The target is Peptidase M16-like protein.

Target sequence: MKTRRLIILVLSIITVQYASAQTAIFKEPVSFKLKNGMNIIVAENLGTSKVYSSFTIDGDAVSEGNKPGIENLLNAMLNEDVAQSGTGISFNEKGGNLASNTVNFDLALSTLSRSVRQPALTDPAFAKLKSDLIASFNAHDRYYPESVTLAALEDLTLEDVKSFCSKHITPSRASLTIAGNISTAQAKILVKKAFGDWEEVASIAKHEITE

Starting binder: MSKKEERKKLKESWINVLDFAAEQLGGYKDRVKKKFKDIFLPEAAFEMILAIEQLNDEKLGKEITEEDVDKLIEKIDKILEKDKKRYAEEKAAQ

Structure prediction before any mutation:
């Protein structure tokens, strides 16, 4: 009895010390802004085998206005779009999330970039996912705000989704956090590759006027 | 961006990733996610991500049990204790 308790205690102490040593490899985050206004935060950490990223939209949300449920439908369509890529990307009301190993991170980040910049918002996907959203609403699968009604959901169109997407997801409103087993130097290269040429429509119009 | 704004965004981004990681816990996810509202600093969120991923690596696709989640919650509570202490120290230094 007493000897078994001592052995268990010693093993527990060793385990705790080992875990603490691994978490001490956290490096101070580095932040910078891309020319297009996108905010980037990179945190190198050797205590994981993976690289994580979160794509978020900063500032006041673009109002759903007279289109209640549009953000739910957009997120469903973005998830459908990336599902065919086989990458570890998921979208929810808080943004786009990515988990991959270091070797696959370039592809995963490029896929995330393409999905938020040029999502495949197709008629077949819209029809299917709108039907699914209505079925979820009728089944009371989750809470929906009072403004979300069956009539409002039925009135949503693909053009509504495209319009909301272009207004909501812009580089000047966007932030990207990258953390895990990737060097800051490599992360900077990949971020600039994936998002560096992403321009805001207003910026393009302003540039054309001055020429 | 100020350092304060940068750390706030980092915390929010890490909590998003943490919520995503917690989905792997299936029916236990809500019990674990309840703890995330108590996070003060981004470092705590990142440590929790590591704890969840370590559990998933150890299970290698096997079913996660209530005992596994109990051990994970114990780790999370220790992380939150350290987080609260660090946050109090940072406020006292200002």
């Amino acid at each position: 009895m007493k000897t078994r308790r001592l052995i268990i205690l010693v093993l527990s102490i060793i385990t705790v010390q080992y875990a603490s040593a691994q978490t001490a490899i956290f490096k101070e985050p580095v932040s910078f802004k891309l020319k297009n206004g996108m905010n980037i935060i990179v945190a190198e950490n050797l205590g994981t085998s993976k690289v994580y990223s979160s794509f978020t939209i900063d500032g006041d949300a673009v109002s759903e206005g007279n289109k209640p449920g549009i953000e739910n439908l957009l997120n469903a369509m973005l998830n459908e779009d990336v599902a065919q890529s086989g990458t570890g990307i998921s979208f929810n009301e808080k943004g786009g999330n990515l988990a991959s190993n270091t070797v696959n991170f370039d592809l995963a980040l490029s896929t995330l970039s393409r999905s938020v910049r040029q999502p495949a918002l197709t008629d077949p996907a819209f029809a299917k996912l709108k039907s699914d959203l209505i079925a979820s609403f009728n089944a009371h699968d989750r809470y929906y705000p009072e403004s979300v009604t069956l009539a409002a959901l039925e009135d949503l169109t693909l053009e509504d989704v495209k319009s909301f997407c272009s207004k909501h997801i812009t580089p000047s409103r966007a932030s990207l956090t990258i953390a895990g087993n990737i060097s800051t130097a490599q992360a900077k290269i990949l971020v600039k590759k994936a998002f560096g040429d992403w321009e805001e429509v207003a910026s393009i119009a302003k540039h054309e006027i001055t020429e | 961006m100020s350092k304060k704004e940068e750390r706030k965004k980092l915390k929010e981004s890490w909590i998003n990733v943490l919520d995503f990681a917690a989905e792997q816990l299936g029916g236990y996810k809500d019990r674990v996610k309840k703890k995330f509202k108590d996070i003060f600093l981004p470092e705590a969120a990142f440590e929790m991500i590591l704890a969840i991923e370590q559990l998933n690596d150890e299970k290698l696709g096997k079913e996660i049990t209530e005992e596994d989640v109990d051990k994970l919650i114990e780790k999370i509570d220790k992380i939150l204790e350290k987080d609260k202490k660090r946050y109090a120290e940072e406020k006292a230094a200002q």

All structures and binding effects described here are computed predictions; none has been measured.

## Round 1: W14F

The binder carrying W14F is predicted to outperform the starting design in binding the target, and it becomes the current lead. In the binder's helix 1, Trp14 rests against the target's Ala179. Phe14 keeps that contact and also meets the target's Phe26, while the binder's Glu43 and Phe46 gain contacts with Phe26 and Ala179, respectively. The smaller ring probably lets both helices settle onto this nonpolar patch.

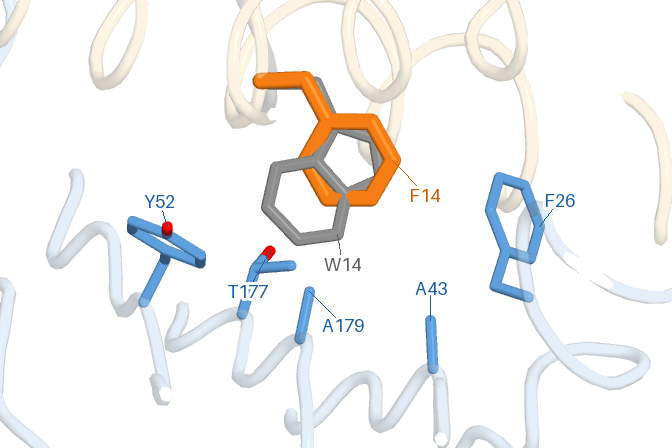
W14F with target residues Phe26, Ala43, Tyr52, Thr177 and Ala179, showing the old side chain in gray, the new one in orange and the target's residues in blue. Only one of the repeated predictions is pictured each time, with dashes for its possible hydrogen bonds; the description keeps to bonds found in a majority of the models.

## Round 2: S13D

The S13D substitution greatly enhances predicted affinity and joins the current lead. Ser13, in helix 1, touches and hydrogen-bonds to Thr177 on a target strand. Asp13 does both and reaches the target's Ser54 as well. Elsewhere, the binder's Pro42 and Leu50 pick up the target's Phe26 and Ile25. A somewhat longer polar side chain seems to suit this hydroxyl-bearing surface, although the added contacts may not explain so large a gain.

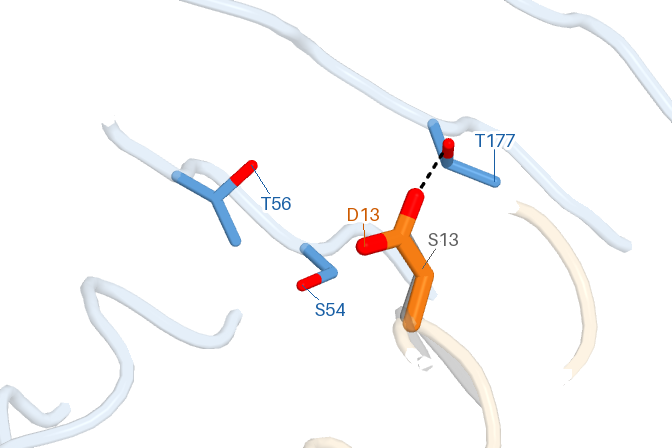
S13D beside the target's Ser54, Thr56 and Thr177.

## Round 3: D19W

Predicted affinity for the D19W variant goes down, so Asp19 stays. This helix 1 residue forms a salt bridge with Lys94 in a target loop. Tryptophan has no charge to offer the lysine and finds no lasting contact of its own, and the binder's Leu50 also leaves the target's Ile25. The lost charge pair is the likeliest cause.

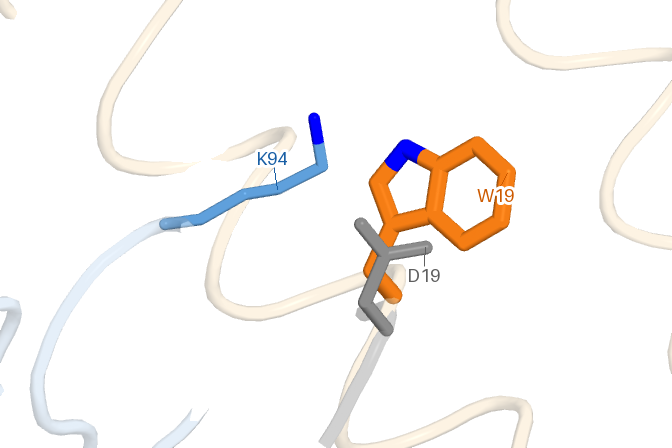
D19W near the target's Lys94.

## Round 4: E53D

With E53D, the binder roughly matches the current lead in modelled binding, and the edit is not kept. Glu53, in helix 3, forms a salt bridge with the target's Lys50 and lies against its Tyr52. The shorter Asp53 preserves both interactions and adds a hydrogen bond to Tyr52, while the binder's Leu50 loses the target's Ile25. Either acid appears able to serve Lys50.

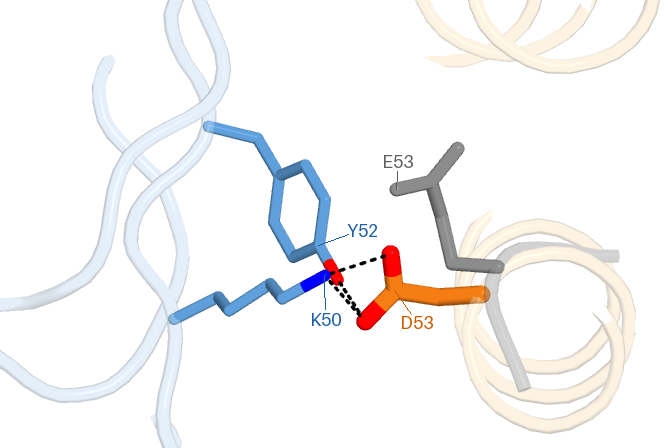
E53D with the target's Lys50 and Tyr52.

## Round 5: I49W

The I49W substitution sharply reduces computed affinity and is dropped. Ile49, in helix 3, sits against the target's Tyr52. Trp49 touches the target's Lys50 and Ala99 as well, but distant contacts change: the binder's Glu6 and Pro42 lose the target's Ile41 and Phe26. The bulky ring may disturb how the whole binder sits, outweighing what it adds locally.

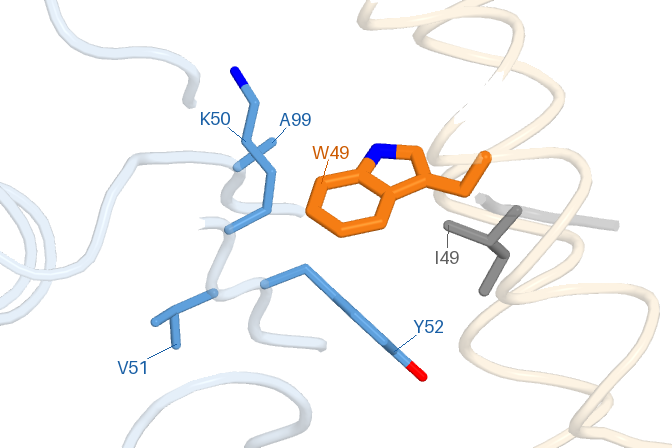
I49W among the target's Lys50, Val51, Tyr52 and Ala99.

## Round 6: K11Y

Predicted affinity falls with K11Y, so the current lead keeps Lys11. Neither lysine nor tyrosine at this helix 1 position makes a stable contact with the target. The binder's Leu50 loses its contact with the target's Ile25, but nothing at the edited site explains the result.

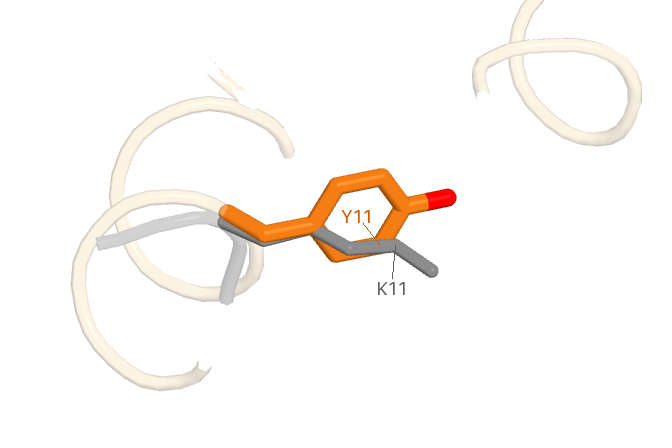
K11Y, with no target residue close enough to be drawn.

## Round 7: I49F

The binder carrying I49F is predicted to bind far less well than the current lead, and Ile49 stays. Phe49 still meets the target's Tyr52, but the binder shifts on the target, and its Glu6 and Pro42 again lose the target's Ile41 and Phe26. Together with I49W, this suggests that the space beside Tyr52 fits a branched aliphatic side chain much better than an aromatic ring.

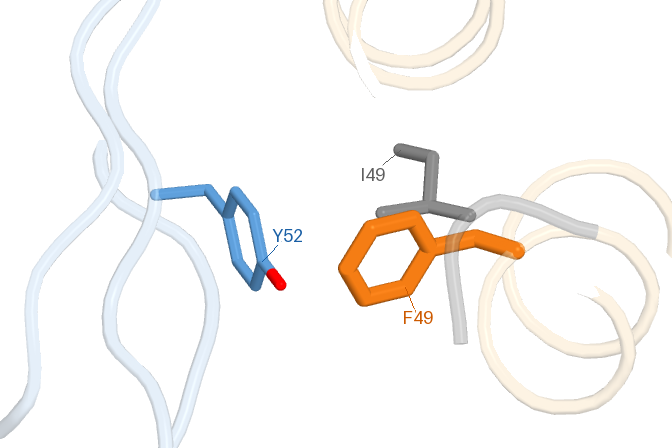
I49F next to the target's Tyr52.

## Round 8: F46V

The F46V substitution greatly reduces predicted affinity and is set aside. From helix 3, Phe46 spans the target's loop residues Ile25, Phe26 and Asn45 and its strand residue Ala179. Val46 reaches only Phe26. The binder moves, gaining some contacts through its Phe14 and Phe20 but losing others, including the salt bridge from its Lys3 to the target's Glu28. Valine is probably too small to fill this site.

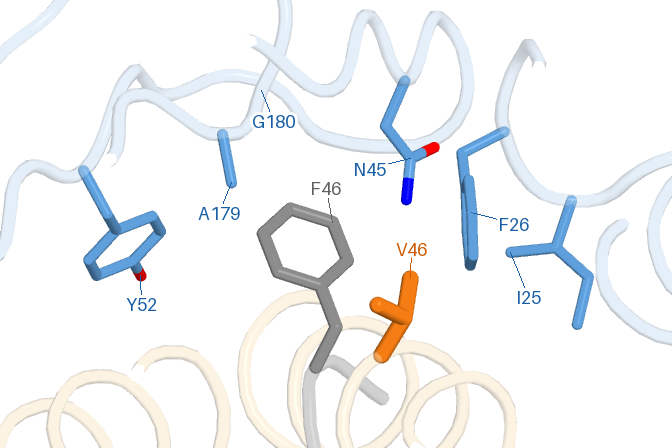
F46V with the target's Ile25, Phe26, Asn45, Tyr52, Ala179 and Gly180.

## Round 9: V17Y

Computed affinity for the V17Y variant goes down, leaving the current lead unchanged. Val17, in helix 1, leans on the target's Tyr52, and Tyr17 extends further to its Asn97 and Ala99. However, the binder's Glu53 loses its salt bridge with the target's Lys50, and Leu50 parts from the target's Ile25. A large ring here may gain its reach at the expense of helix 3.

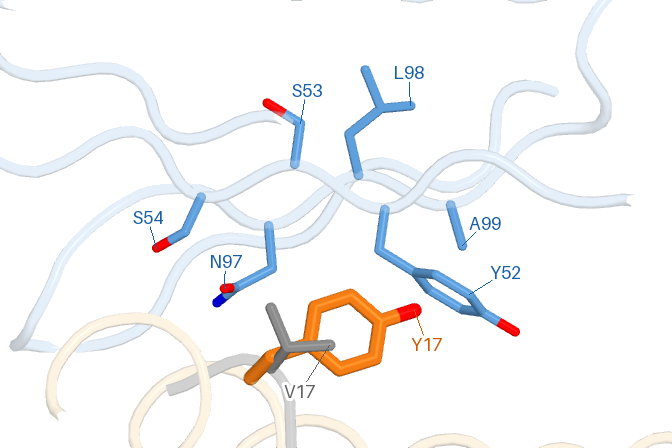
V17Y with target residues including Tyr52, Ser54, Asn97 and Ala99.

## Round 10: E43Y

With E43Y, the binder underperforms the current lead in modelled binding, so Glu43 remains. This helix 3 glutamate lies against the target's Ile25 and Phe26, whereas Tyr43 keeps only Phe26. The binder's Leu50 gains the target's Thr48, but its Leu10 and Pro42 both lose Phe26, and Leu10 also loses the target's Pro29. Another ring may crowd the side chains already gathered around Phe26.

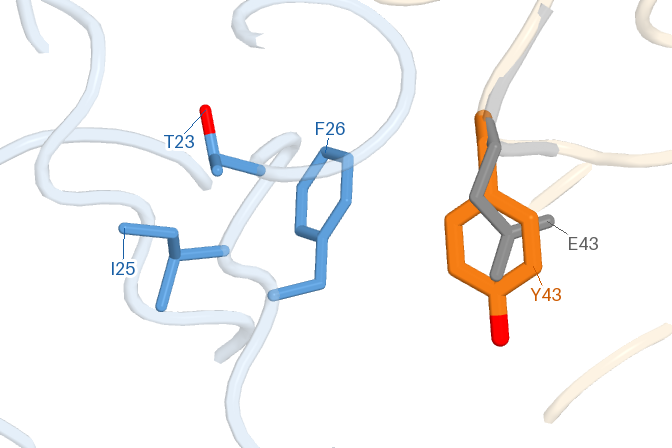
E43Y beside the target's Thr23, Ile25 and Phe26.

## Round 11: A21L

The A21L substitution enhances predicted affinity and is carried forward with W14F and S13D. Ala21, in helix 1, has no lasting contact with the target, while Leu21 reaches the target's Tyr52. The binder's Phe20 also gains the target's Leu98, and its Glu53 adds a hydrogen bond to Tyr52. Leucine plausibly fills unused space beside the tyrosine ring, burying nonpolar surface without displacing its neighbours.

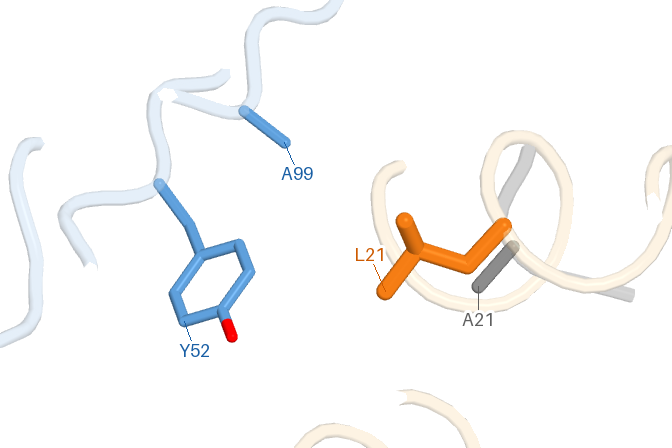
A21L with the target's Tyr52 and Ala99.

## Round 12: E47R

Predicted affinity for the E47R variant stays about the same, and the current lead retains Glu47. Both side chains touch the target's Ile25 from helix 3, and Arg47 adds a hydrogen bond to the backbone of the target's Thr23. Charge seems to matter little here, and the new bond may do little more than replace one with water.

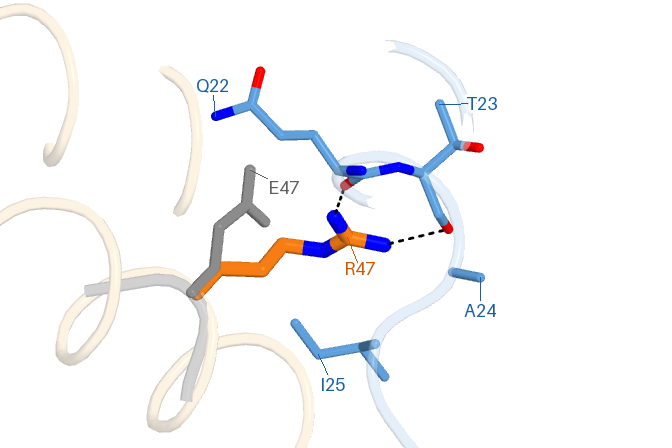
E47R near the target's Gln22, Thr23, Ala24 and Ile25.

## Round 13: F46H

The binder carrying F46H is expected to bind less well than the current lead, so the edit is dropped. His46 keeps the contact with the target's Phe26 and hydrogen-bonds to its Asn45, but gives up Phe46's contacts with Ile25 and Ala179. The smaller, more polar ring apparently sacrifices more nonpolar packing than the hydrogen bond repays.

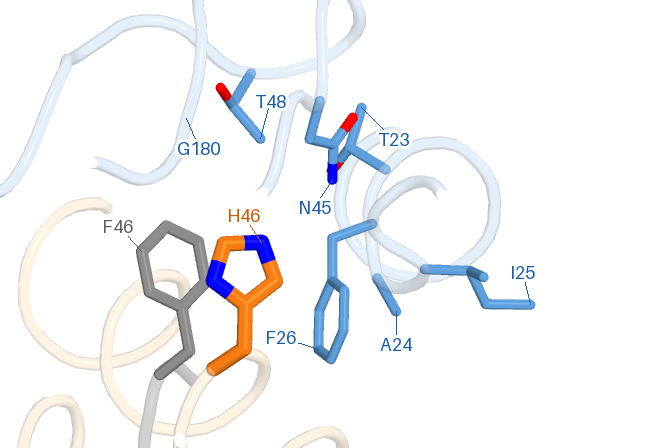
F46H with target residues including Ile25, Phe26, Asn45 and Thr48.

## Round 14: F46Y

The F46Y substitution is roughly neutral for predicted affinity, and Phe46 stays. Tyr46 preserves the contacts with the target's Ile25, Phe26, Asn45 and Ala179 and adds a hydrogen bond to Asn45. As with F46H, the binder's Leu10 trades the target's Ile41 for Ala43. Comparing valine, histidine and tyrosine suggests that a full six-membered ring is what counts here, with little added by the hydrogen bond.

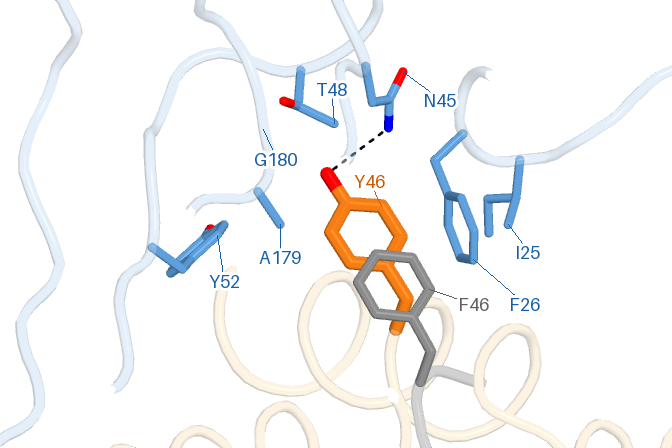
F46Y with target residues including Ile25, Phe26, Asn45 and Ala179.

## Round 15: L10N

Predicted affinity drops steeply with L10N, and the edit is not kept. Leu10, in helix 1, nestles among the target's Phe26, Pro29 and Ile41. With Asn10, the binder cannot be placed reliably on the target, so there are no new contacts to interpret. A likely reason is that a polar amide is costly to bury among nonpolar side chains.

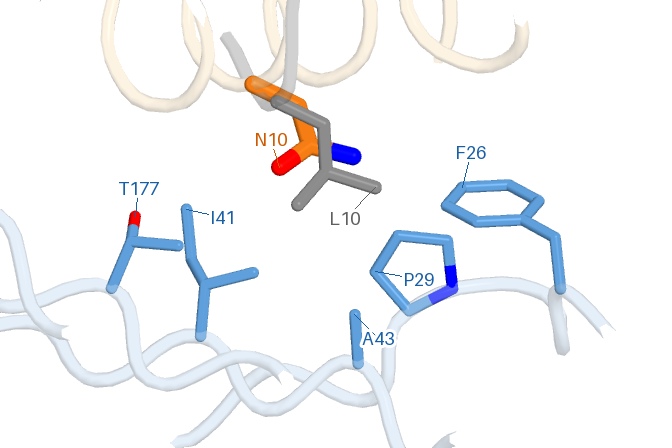
L10N with the target's Phe26, Pro29, Ile41, Ala43 and Thr177.

## What the predictions favor

The best design overall carries S13D, W14F and A21L, and its predicted binding is far better than that of the starting binder.

Final binder: MSKKEERKKLKEDFINVLDFLAEQLGGYKDRVKKKFKDIFLPEAAFEMILAIEQLNDEKLGKEITEEDVDKLIEKIDKILEKDKKRYAEEKAAQ

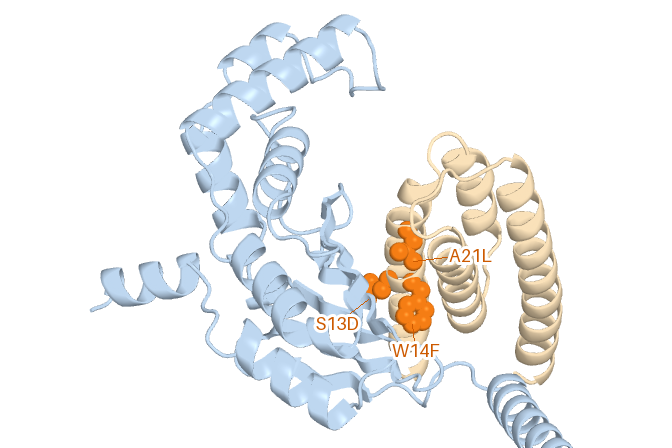
The whole final complex, with the target in pale blue, the binder in pale orange and the side chains that differ from the start as orange spheres.

Helices 1 and 3 of the binder carry this confidently modelled interface. Around the target's Phe26, the predictions favor nonpolar binder residues of the right size: leucine at position 10, phenylalanine over tryptophan at 14, and phenylalanine or tyrosine at 46. Around the target's Tyr52, they favor the binder's aliphatic Val17, Leu21 and Ile49.

The favored polar residues are aspartate at binder position 13 for the target's Ser54 and Thr177, aspartate at 19 for its Lys94, and either acid at 53 for its Lys50. Position 47 accepts glutamate or arginine.

The predictions argue most strongly against asparagine at binder position 10, valine at 46 and aromatic rings at 49. They also disfavor histidine at 46, tryptophan at 19 and tyrosine at 11, 17 or 43. Extra bulk appears to help where it fills a gap and leaves the existing contacts intact.